The starting design is a helical minibinder of 85 residues, and its target is a type II toxin-antitoxin system HigB family toxin from Cyanophyceae.

Target sequence: MELIGQYQLRKDAAKYGDTHRTIEAWMRVVEEAEWSNITQVRKTYPSADYVKGRTVFNIKGNSYRLITVIDYSLQIIVYETFLTHAEYDKYQF

Starting design: MSEKNEELFREFIDKAMEYANRVSEEQLEAYRKIVKFFLEFFYIYPDADYDAFLAFVELFDEIVKSGDYENALDKLEEKREELLQ

Predicted complex (target, then binder):
């Protein structure tokens, strides 16, 4: 899929000292993936969740949430925001 | 990015993804590149004036209404070159 917002994702995640390798691995998986639905996403990332039009990935276990928008027909995934667990608990979709 | 700009960005994402379902298979690649161009603009200029973002979204709306995505893509690449000068 084509990932939009890679630079901003790296910048936002870099605020936290423990995310670099996980984010780079996630980016590679996404760029090589040809997901057609949330079920296929969950085969790769079993904890991925779909909430109000957003696809949410867990990063570093439960430490962070990576919020995206996916269009399967366009094969595009858009980075929206990167949150700590605490920020996600308060996040309004 | 300001709160107003963030709201406009989120609304743009939702609109662009919805319209993708109405694009012909023949034009889908050109449409995808147009969506990418507009999304990248929001990331390049996150602190741009709200009226500038609104004008940019209105340009996207005009492109969608025209249905002439290949000509629109050519014009957008020319505009990208102007921004880099």
């Amino acid at each position: 899929m084509e990932l939009i917002g890679q630079y901003q994702l790296r910048k936002d995640a870099a605020k936290y000292g423990d995310t670099h390798r996980t984010i780079e691995a996630w980016m590679r998986v996404v760029e090589e993936a040809e997901w057609s639905n949330i079920t296929q996403v969950r085969k790769t990332y079993p904890s991925a969740d779909y909430v109000k039009g957003r696809t949410v990935f867990n990063i570093k276990g439960n430490s962070y949430r990576l919020i995206t928008v996916i269009d399967y027909s366009l094969q595009i995934i858009v980075y929206e925001t990167f949150l700590t667990h605490a920020e996600y608990d308060k996040y309004q979709f | 990015m300001s709160e107003k700009n963030e709201e406009l960005f989120r609304e743009f994402i939702d609109k662009a993804m919805e319209y993708a379902n109405r694009v012909s298979e023949e034009q889908l690649e050109a449409y995808r590149k147009i969506v990418k161009f507009f999304l990248e603009f929001f990331y390049i200029y996150p602190d741009a004036d709200y009226d500038a973002f609104l004008a940019f979204v209105e340009l996207f709306d005009e492109i969608v209404k025209s249905g002439d995505y290949e000509n629109a893509l050519d014009k957008l690449e020319e505009k990208r070159e102007e921004l880099l000068q």

The binder lays its first two helices across the target's strands and an adjoining loop. From helix 1, Ile13 and Met17 rest on target Val69, while Arg10 and Asp14 form salt bridges with target Glu80 and Arg54, respectively. Binder Ala20, Leu28, Tyr31 and Arg32 gather around Leu74 in the target loop. Along helix 2, Arg32 and Lys36 pair with target Glu2, and Leu39 and Tyr43 cover target Ile4.

All structures and binding effects described here come from computation rather than measurement. Each variant is made from the best design so far and compared with it, and every swap is in the binder.

The first variant, E6F, is predicted to stabilize the complex greatly. Glu6 in helix 1 has no lasting contact with the target, whereas phenylalanine lies against target Glu80, Thr81 and Tyr91. Binder Arg10 also gains a hydrogen bond to the backbone of target Gln92, and Ile13 reaches target Val78. The swap probably helps by covering unused surface with a broad ring while removing a negative charge near target Glu80. Phe6 is carried forward.

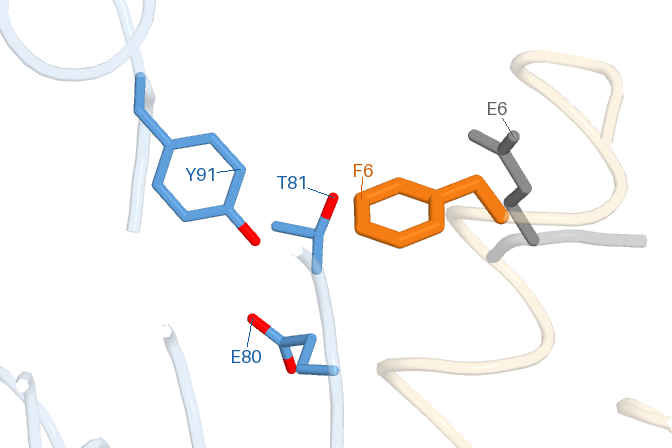
E6F with target Glu80, Thr81 and Tyr91; in the close-ups, the old side chain is gray, the new one orange and target residues blue. Each close-up shows one of several predicted models, with close polar atoms joined by dashes; the text counts only contacts that most of the models share.

With F6L, predicted affinity decreases sharply. The variant cannot be placed reliably on the target, so its contacts are unknown. Leucine is hydrophobic and uncharged too, which suggests that the size or flat shape of the ring matters against target Thr81 and Tyr91. Phe6 stays.

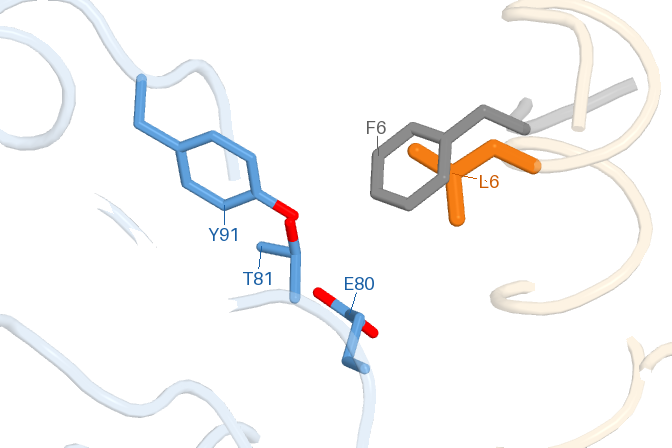
F6L beside target Glu80, Thr81 and Tyr91.

Together, F9L, A20I and K36Y are predicted to destabilize the complex severely. Leu9 gives up the contact of Phe9 with target Glu80 and only grazes Val78, while Ile20 adds target Ser73 to its contact with Leu74. Tyr36 loses the salt bridge to target Glu2 and bonds to the Leu74 backbone. The binder shifts, pulling Phe6 off target Thr81 and Tyr91. The new contacts seem a poor exchange, though no single swap can be blamed, and all are dropped.

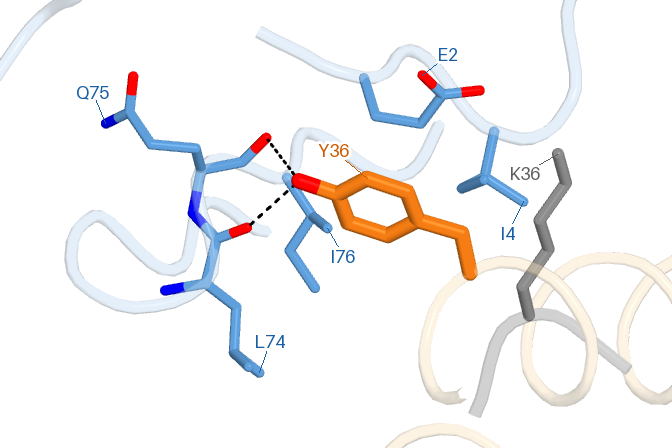
K36Y with target Glu2, Ile4, Leu74, Gln75 and Ile76.

Combining R10L, L28Y and L39F brings a large decrease in predicted affinity, and no dependable binding mode emerges. Leucine cannot make the side-chain interactions that arginine offers near target Glu80 and Gln92. The new rings in helix 2 may also crowd the places where leucines meet target Leu74, Ile4 and Val78. These possibilities cannot be separated, and the variant is discarded.

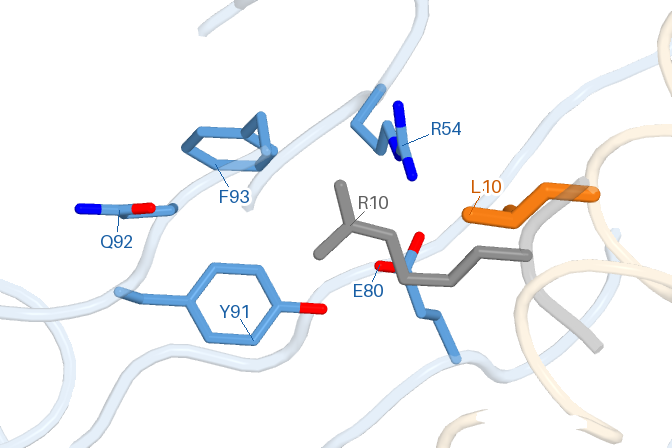
R10L among target Arg54, Glu80, Tyr91, Gln92 and Phe93.

The set I13T, A20S and R32K is predicted to stabilize the complex. Thr13 still touches target Val69 but leaves Val78, which binder Phe9 now reaches. Ser20 stays against target Leu74 and adds a hydrogen bond to Asp71. Lys32 preserves arginine's salt bridge to target Glu2 and its hydrogen bond to the Leu74 backbone. A small hydroxyl beside a carboxylate is a plausible source of the gain, but the credit belongs to the group, and all three swaps are kept.

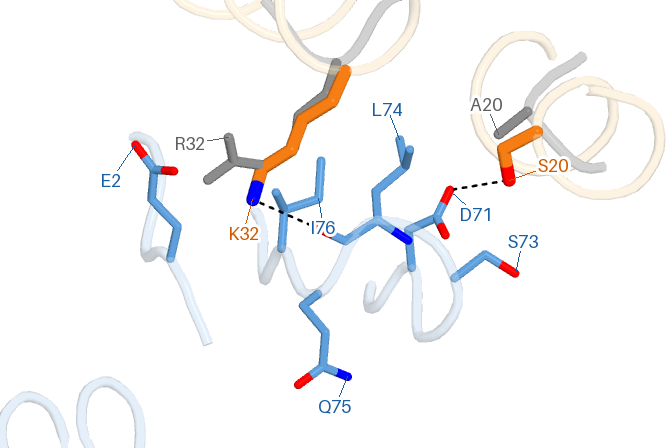
R32K and A20S with target Glu2, Asp71, Ser73, Leu74, Gln75 and Ile76.

Predicted affinity decreases with K32Y. Tyrosine still touches target Ile76 and hydrogen-bonds to Glu2, but the salt bridge and the bond to the target Leu74 backbone are gone. A flexible, positive side chain, whether lysine or arginine, appears better able to serve both partners. Lys32 remains.

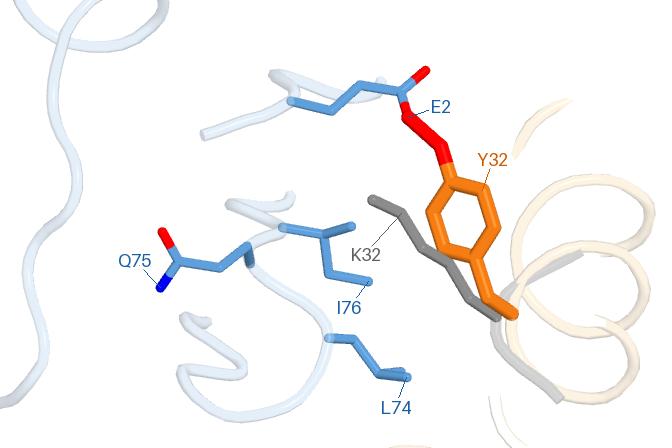
K32Y near target Glu2, Leu74, Gln75 and Ile76.

Y43S leaves predicted affinity about the same. Tyr43 in helix 2 covers target Ile4, Gly5 and Gln8 and bonds to the backbone of Tyr79, while serine merely brushes Gly5 and Gln8. Binder Glu40 also ends up near the like-charged target Glu2. That so much contact can go unmissed suggests the tyrosine brings little net benefit. The swap is not adopted.

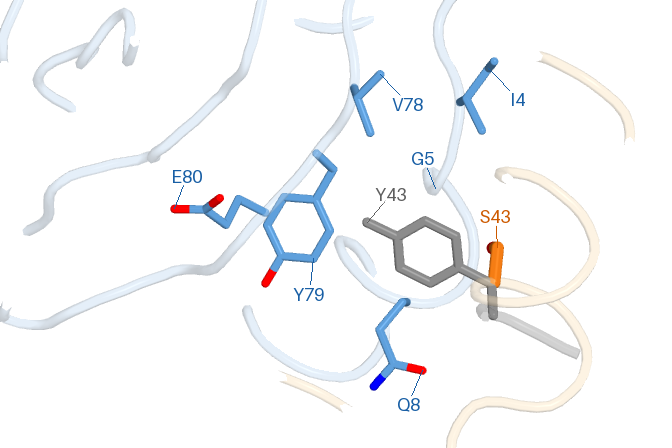
Y43S with target Ile4, Gly5, Gln8, Val78, Tyr79 and Glu80.

A variant carrying F9I, S20N and V35A is predicted to destabilize the complex strongly, and its position on the target is uncertain. It removes the ring lying on target Val78 and Glu80, enlarges the residue bonded to target Asp71, and trims a valine touching target Leu74. Poorer packing from both helices could be responsible, but there are no reliable new contacts to check. None of these swaps is retained.

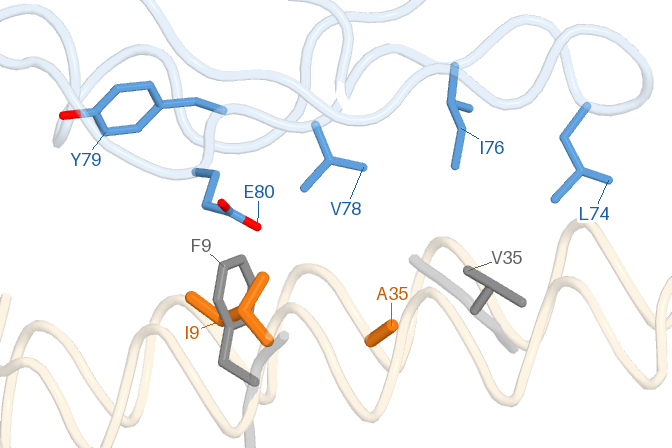
F9I and V35A, laid onto the earlier design's pose, with target Leu74, Ile76, Val78, Tyr79 and Glu80.

With Y43L, predicted affinity increases. Leucine keeps the packing on target Ile4 and Gly5 while giving up Gln8 and the hydrogen bond to the Tyr79 backbone. Read alongside the serine result, this suggests that the useful job here is to cover a small nonpolar patch. Serine is too short for that, and tyrosine may pay a price for its bulk or for burying its hydroxyl. Leu43 joins the best design so far.

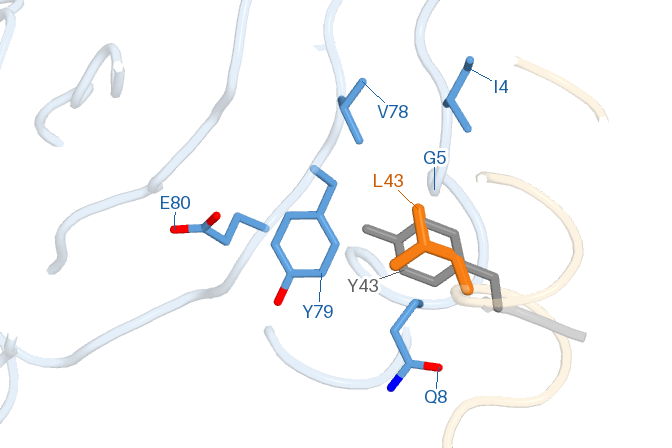
Y43L with target Ile4, Gly5, Gln8, Val78, Tyr79 and Glu80.

M17V makes no appreciable difference to predicted affinity. Methionine in helix 1 spans target Val69, Asp71 and Ile76, and the shorter valine reaches only Asp71. The extra reach apparently contributes little. With no gain from the swap, Met17 stays.

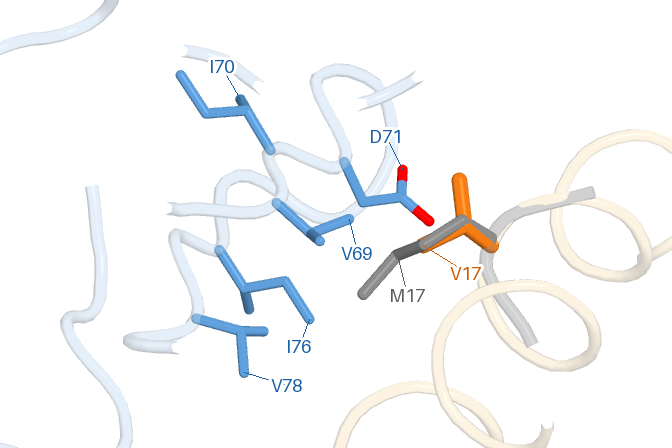
M17V beside target Val69, Ile70, Asp71, Ile76 and Val78.

Predicted affinity falls steeply when F9V, R10F and L43Y are combined. Val9 scarcely meets target Val78. Phe10 lies on target Arg54 and Val69, abandoning arginine's salt bridge to Glu80 and its bond to the Gln92 backbone. Binder Phe6 slides off target Thr81 and Tyr91, and binder Asp14 loses its salt bridge to Arg54. Tyr43 regains its old contacts but reverses a favorable swap. The rearrangement along helix 1 probably adds to the cost, and the variant is set aside.

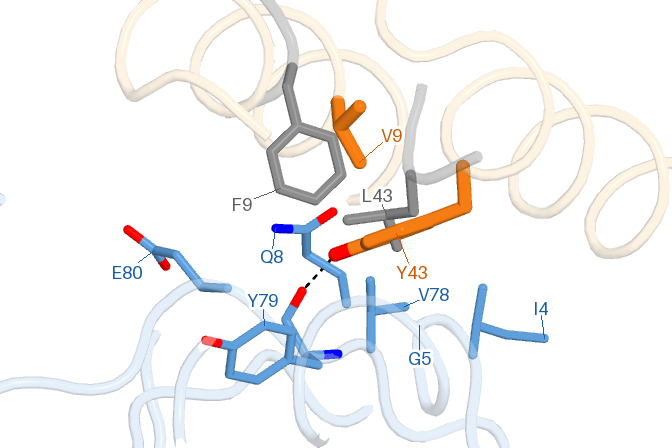
L43Y and F9V with target Ile4, Gly5, Gln8, Val78, Tyr79 and Glu80.

For L28K, predicted affinity holds steady. Lysine's hydrocarbon stem takes over leucine's packing on target Leu74, and the residue adds a hydrogen bond to Ser73. Such a bond may gain little if it only replaces bonds to water. Leu28 is kept.

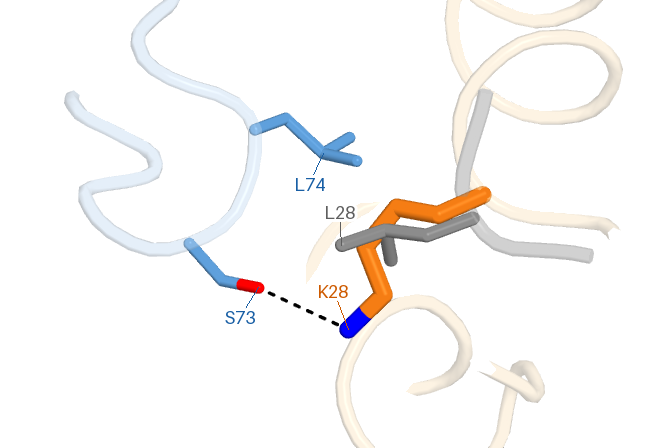
L28K next to target Ser73 and Leu74.

F38I is predicted to stabilize the complex. Neither residue at this helix 2 position makes steady contact with the target, and the only interface change is that binder Lys32 stops packing on target Leu74. The contacts do not explain the gain, although altered packing within the binder might. Ile38 is carried forward.

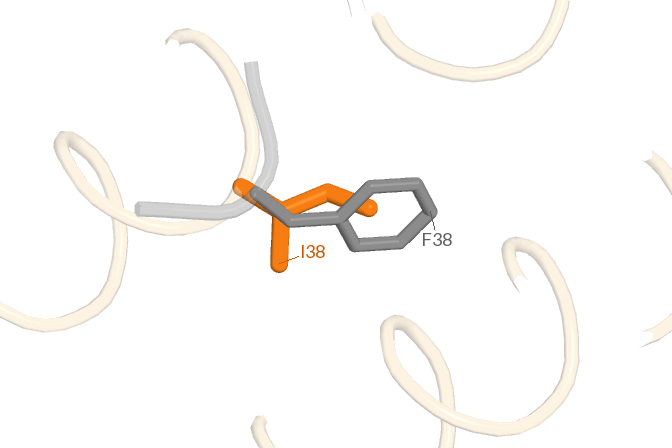
F38I, with no target residue close enough to be drawn.

K4E has essentially no effect on predicted affinity. The swap reverses a charge in helix 1, but neither side chain engages the target, which probably explains the indifference. Lys4 remains.

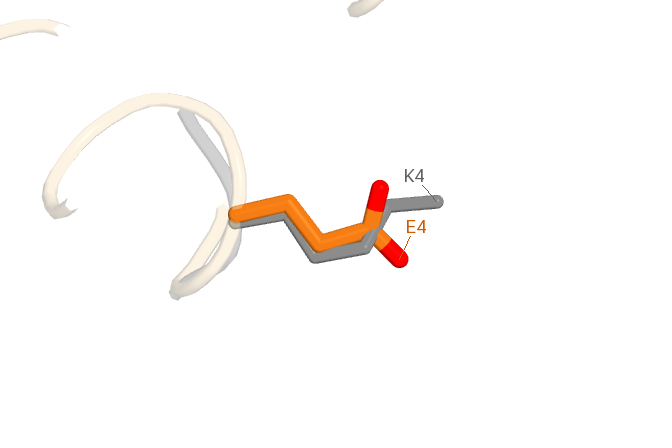
K4E, with no target residue near enough to be drawn.

Tried again with Ile38 in place, L28K is predicted neither to stabilize nor to destabilize the complex. Lysine still hydrogen-bonds to target Ser73, though it now loses the packing on Leu74. Position 28 seems to accept either kind of contact, and leucine stays.

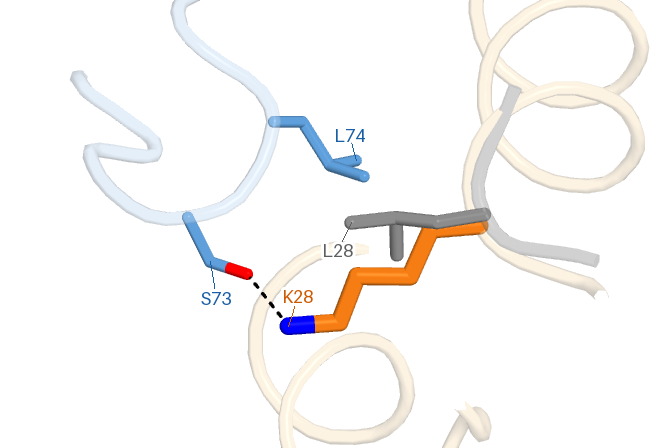
L28K with target Ser73 and Leu74.

Predicted affinity is about unchanged by K33E. Although its neighbor, binder Lys32, pairs with target Glu2, position 33 has no steady partner before or after the swap. Charge appears to matter mainly where a side chain actually meets the target. The swap is left out.

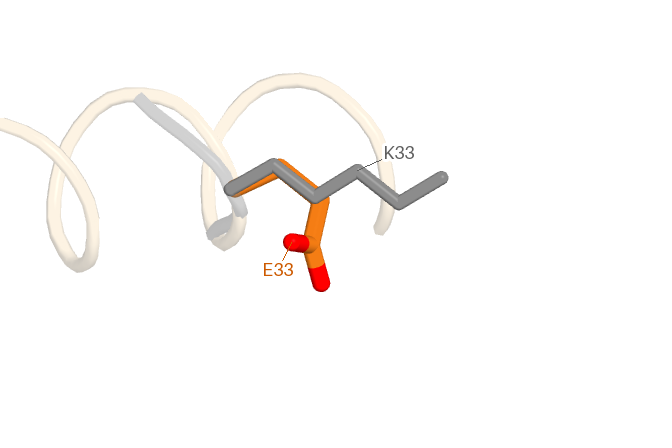
K33E, with no target residue close enough to be drawn.

The combination of F6L, M17F and S20N is predicted to destabilize the complex markedly. Leu6 touches target Glu80 and Tyr91 but misses Thr81. Phe17 trades target Ile76 for Val69 and Leu74, and Asn20 keeps the hydrogen bond to target Asp71 but loses the one serine now makes to Ser73. F6L alone was very costly in an earlier design and could account for much of this, so the other swaps cannot be judged. All are dropped.

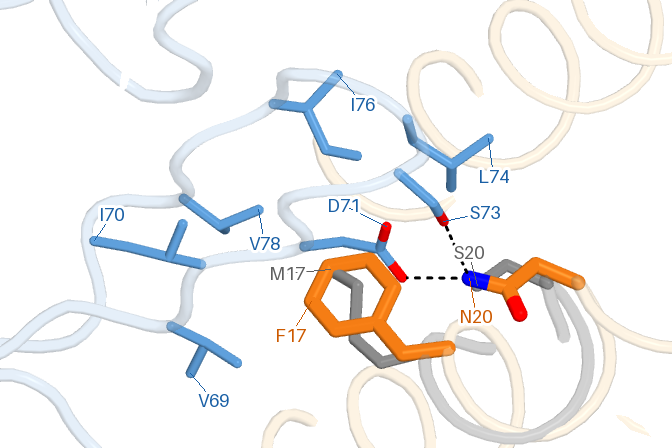
M17F and S20N with target Val69, Ile70, Asp71, Ser73, Leu74, Ile76 and Val78.

T13N leaves predicted affinity roughly where it was. Asparagine rests on target Val69 as threonine does. The backbone of binder Arg10 gains a hydrogen bond to target Arg54, while binder Met17 loses touch with Asp71 and Ile76. These changes may offset each other or simply matter little. Thr13 stays.

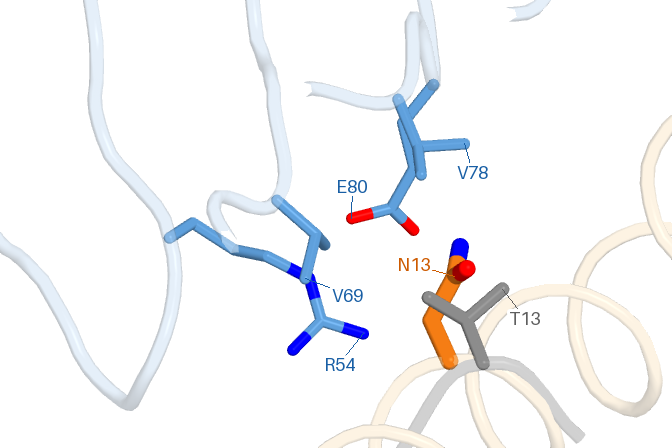
T13N among target Arg54, Val69, Val78 and Glu80.

With R10K, Q27D and E78A, predicted affinity shows no clear change. Lys10 keeps the packing on target Glu80 and the bond to the Gln92 backbone. It loses the salt bridge and the contact with target Phe93, but also avoids arginine's close approach to the positive target Arg54, which may compensate. Binder positions 27 and 78 have no steady target contact either way. The swaps are not adopted.

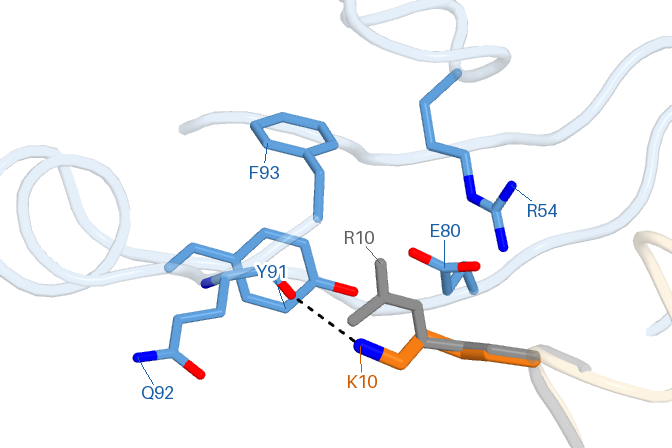
R10K with target Arg54, Glu80, Tyr91, Gln92 and Phe93.

The best design overall carries E6F, I13T, A20S, R32K, F38I and Y43L. Its predicted affinity is far higher than that of the starting design, and its interface is modelled with confidence.

Final design: MSEKNFELFREFTDKAMEYSNRVSEEQLEAYKKIVKFILEFFLIYPDADYDAFLAFVELFDEIVKSGDYENALDKLEEKREELLQ

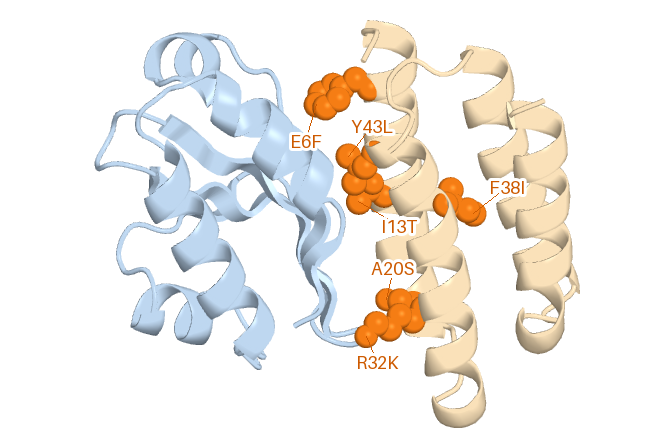
The whole final complex, with the target pale blue, the binder pale orange and the side chains that differ from the start as orange spheres.

Against this target, the predictions most clearly favor phenylalanine at binder position 6, lying on target Glu80, Thr81 and Tyr91. Beside it, they support keeping Phe9 over target Val78 and a long, positive residue at position 10 that reaches the target Gln92 backbone, although both positions were changed only in combinations. The favored design also pairs binder Asp14 with target Arg54 and places a small hydrogen-bonding serine at position 20, next to target Asp71 and Ser73.

On helix 2, the predictions favor a positive side chain at position 32, bridging target Glu2 and the Leu74 backbone, with binder Lys36 also facing Glu2. The nonpolar patch around target Ile4 is best covered by leucine at binder position 43, alongside the retained Leu39, and isoleucine is preferred at position 38 without directly engaging the target. Binder positions 4, 13, 17, 28 and 33 each tolerate a single swap. The predictions argue against leucine at position 6, tyrosine at position 32, and combinations that shrink Phe9 or make position 10 hydrophobic. They also warn against adding contacts for their own sake, since leucine at position 43 touches less of the target than tyrosine and fares better.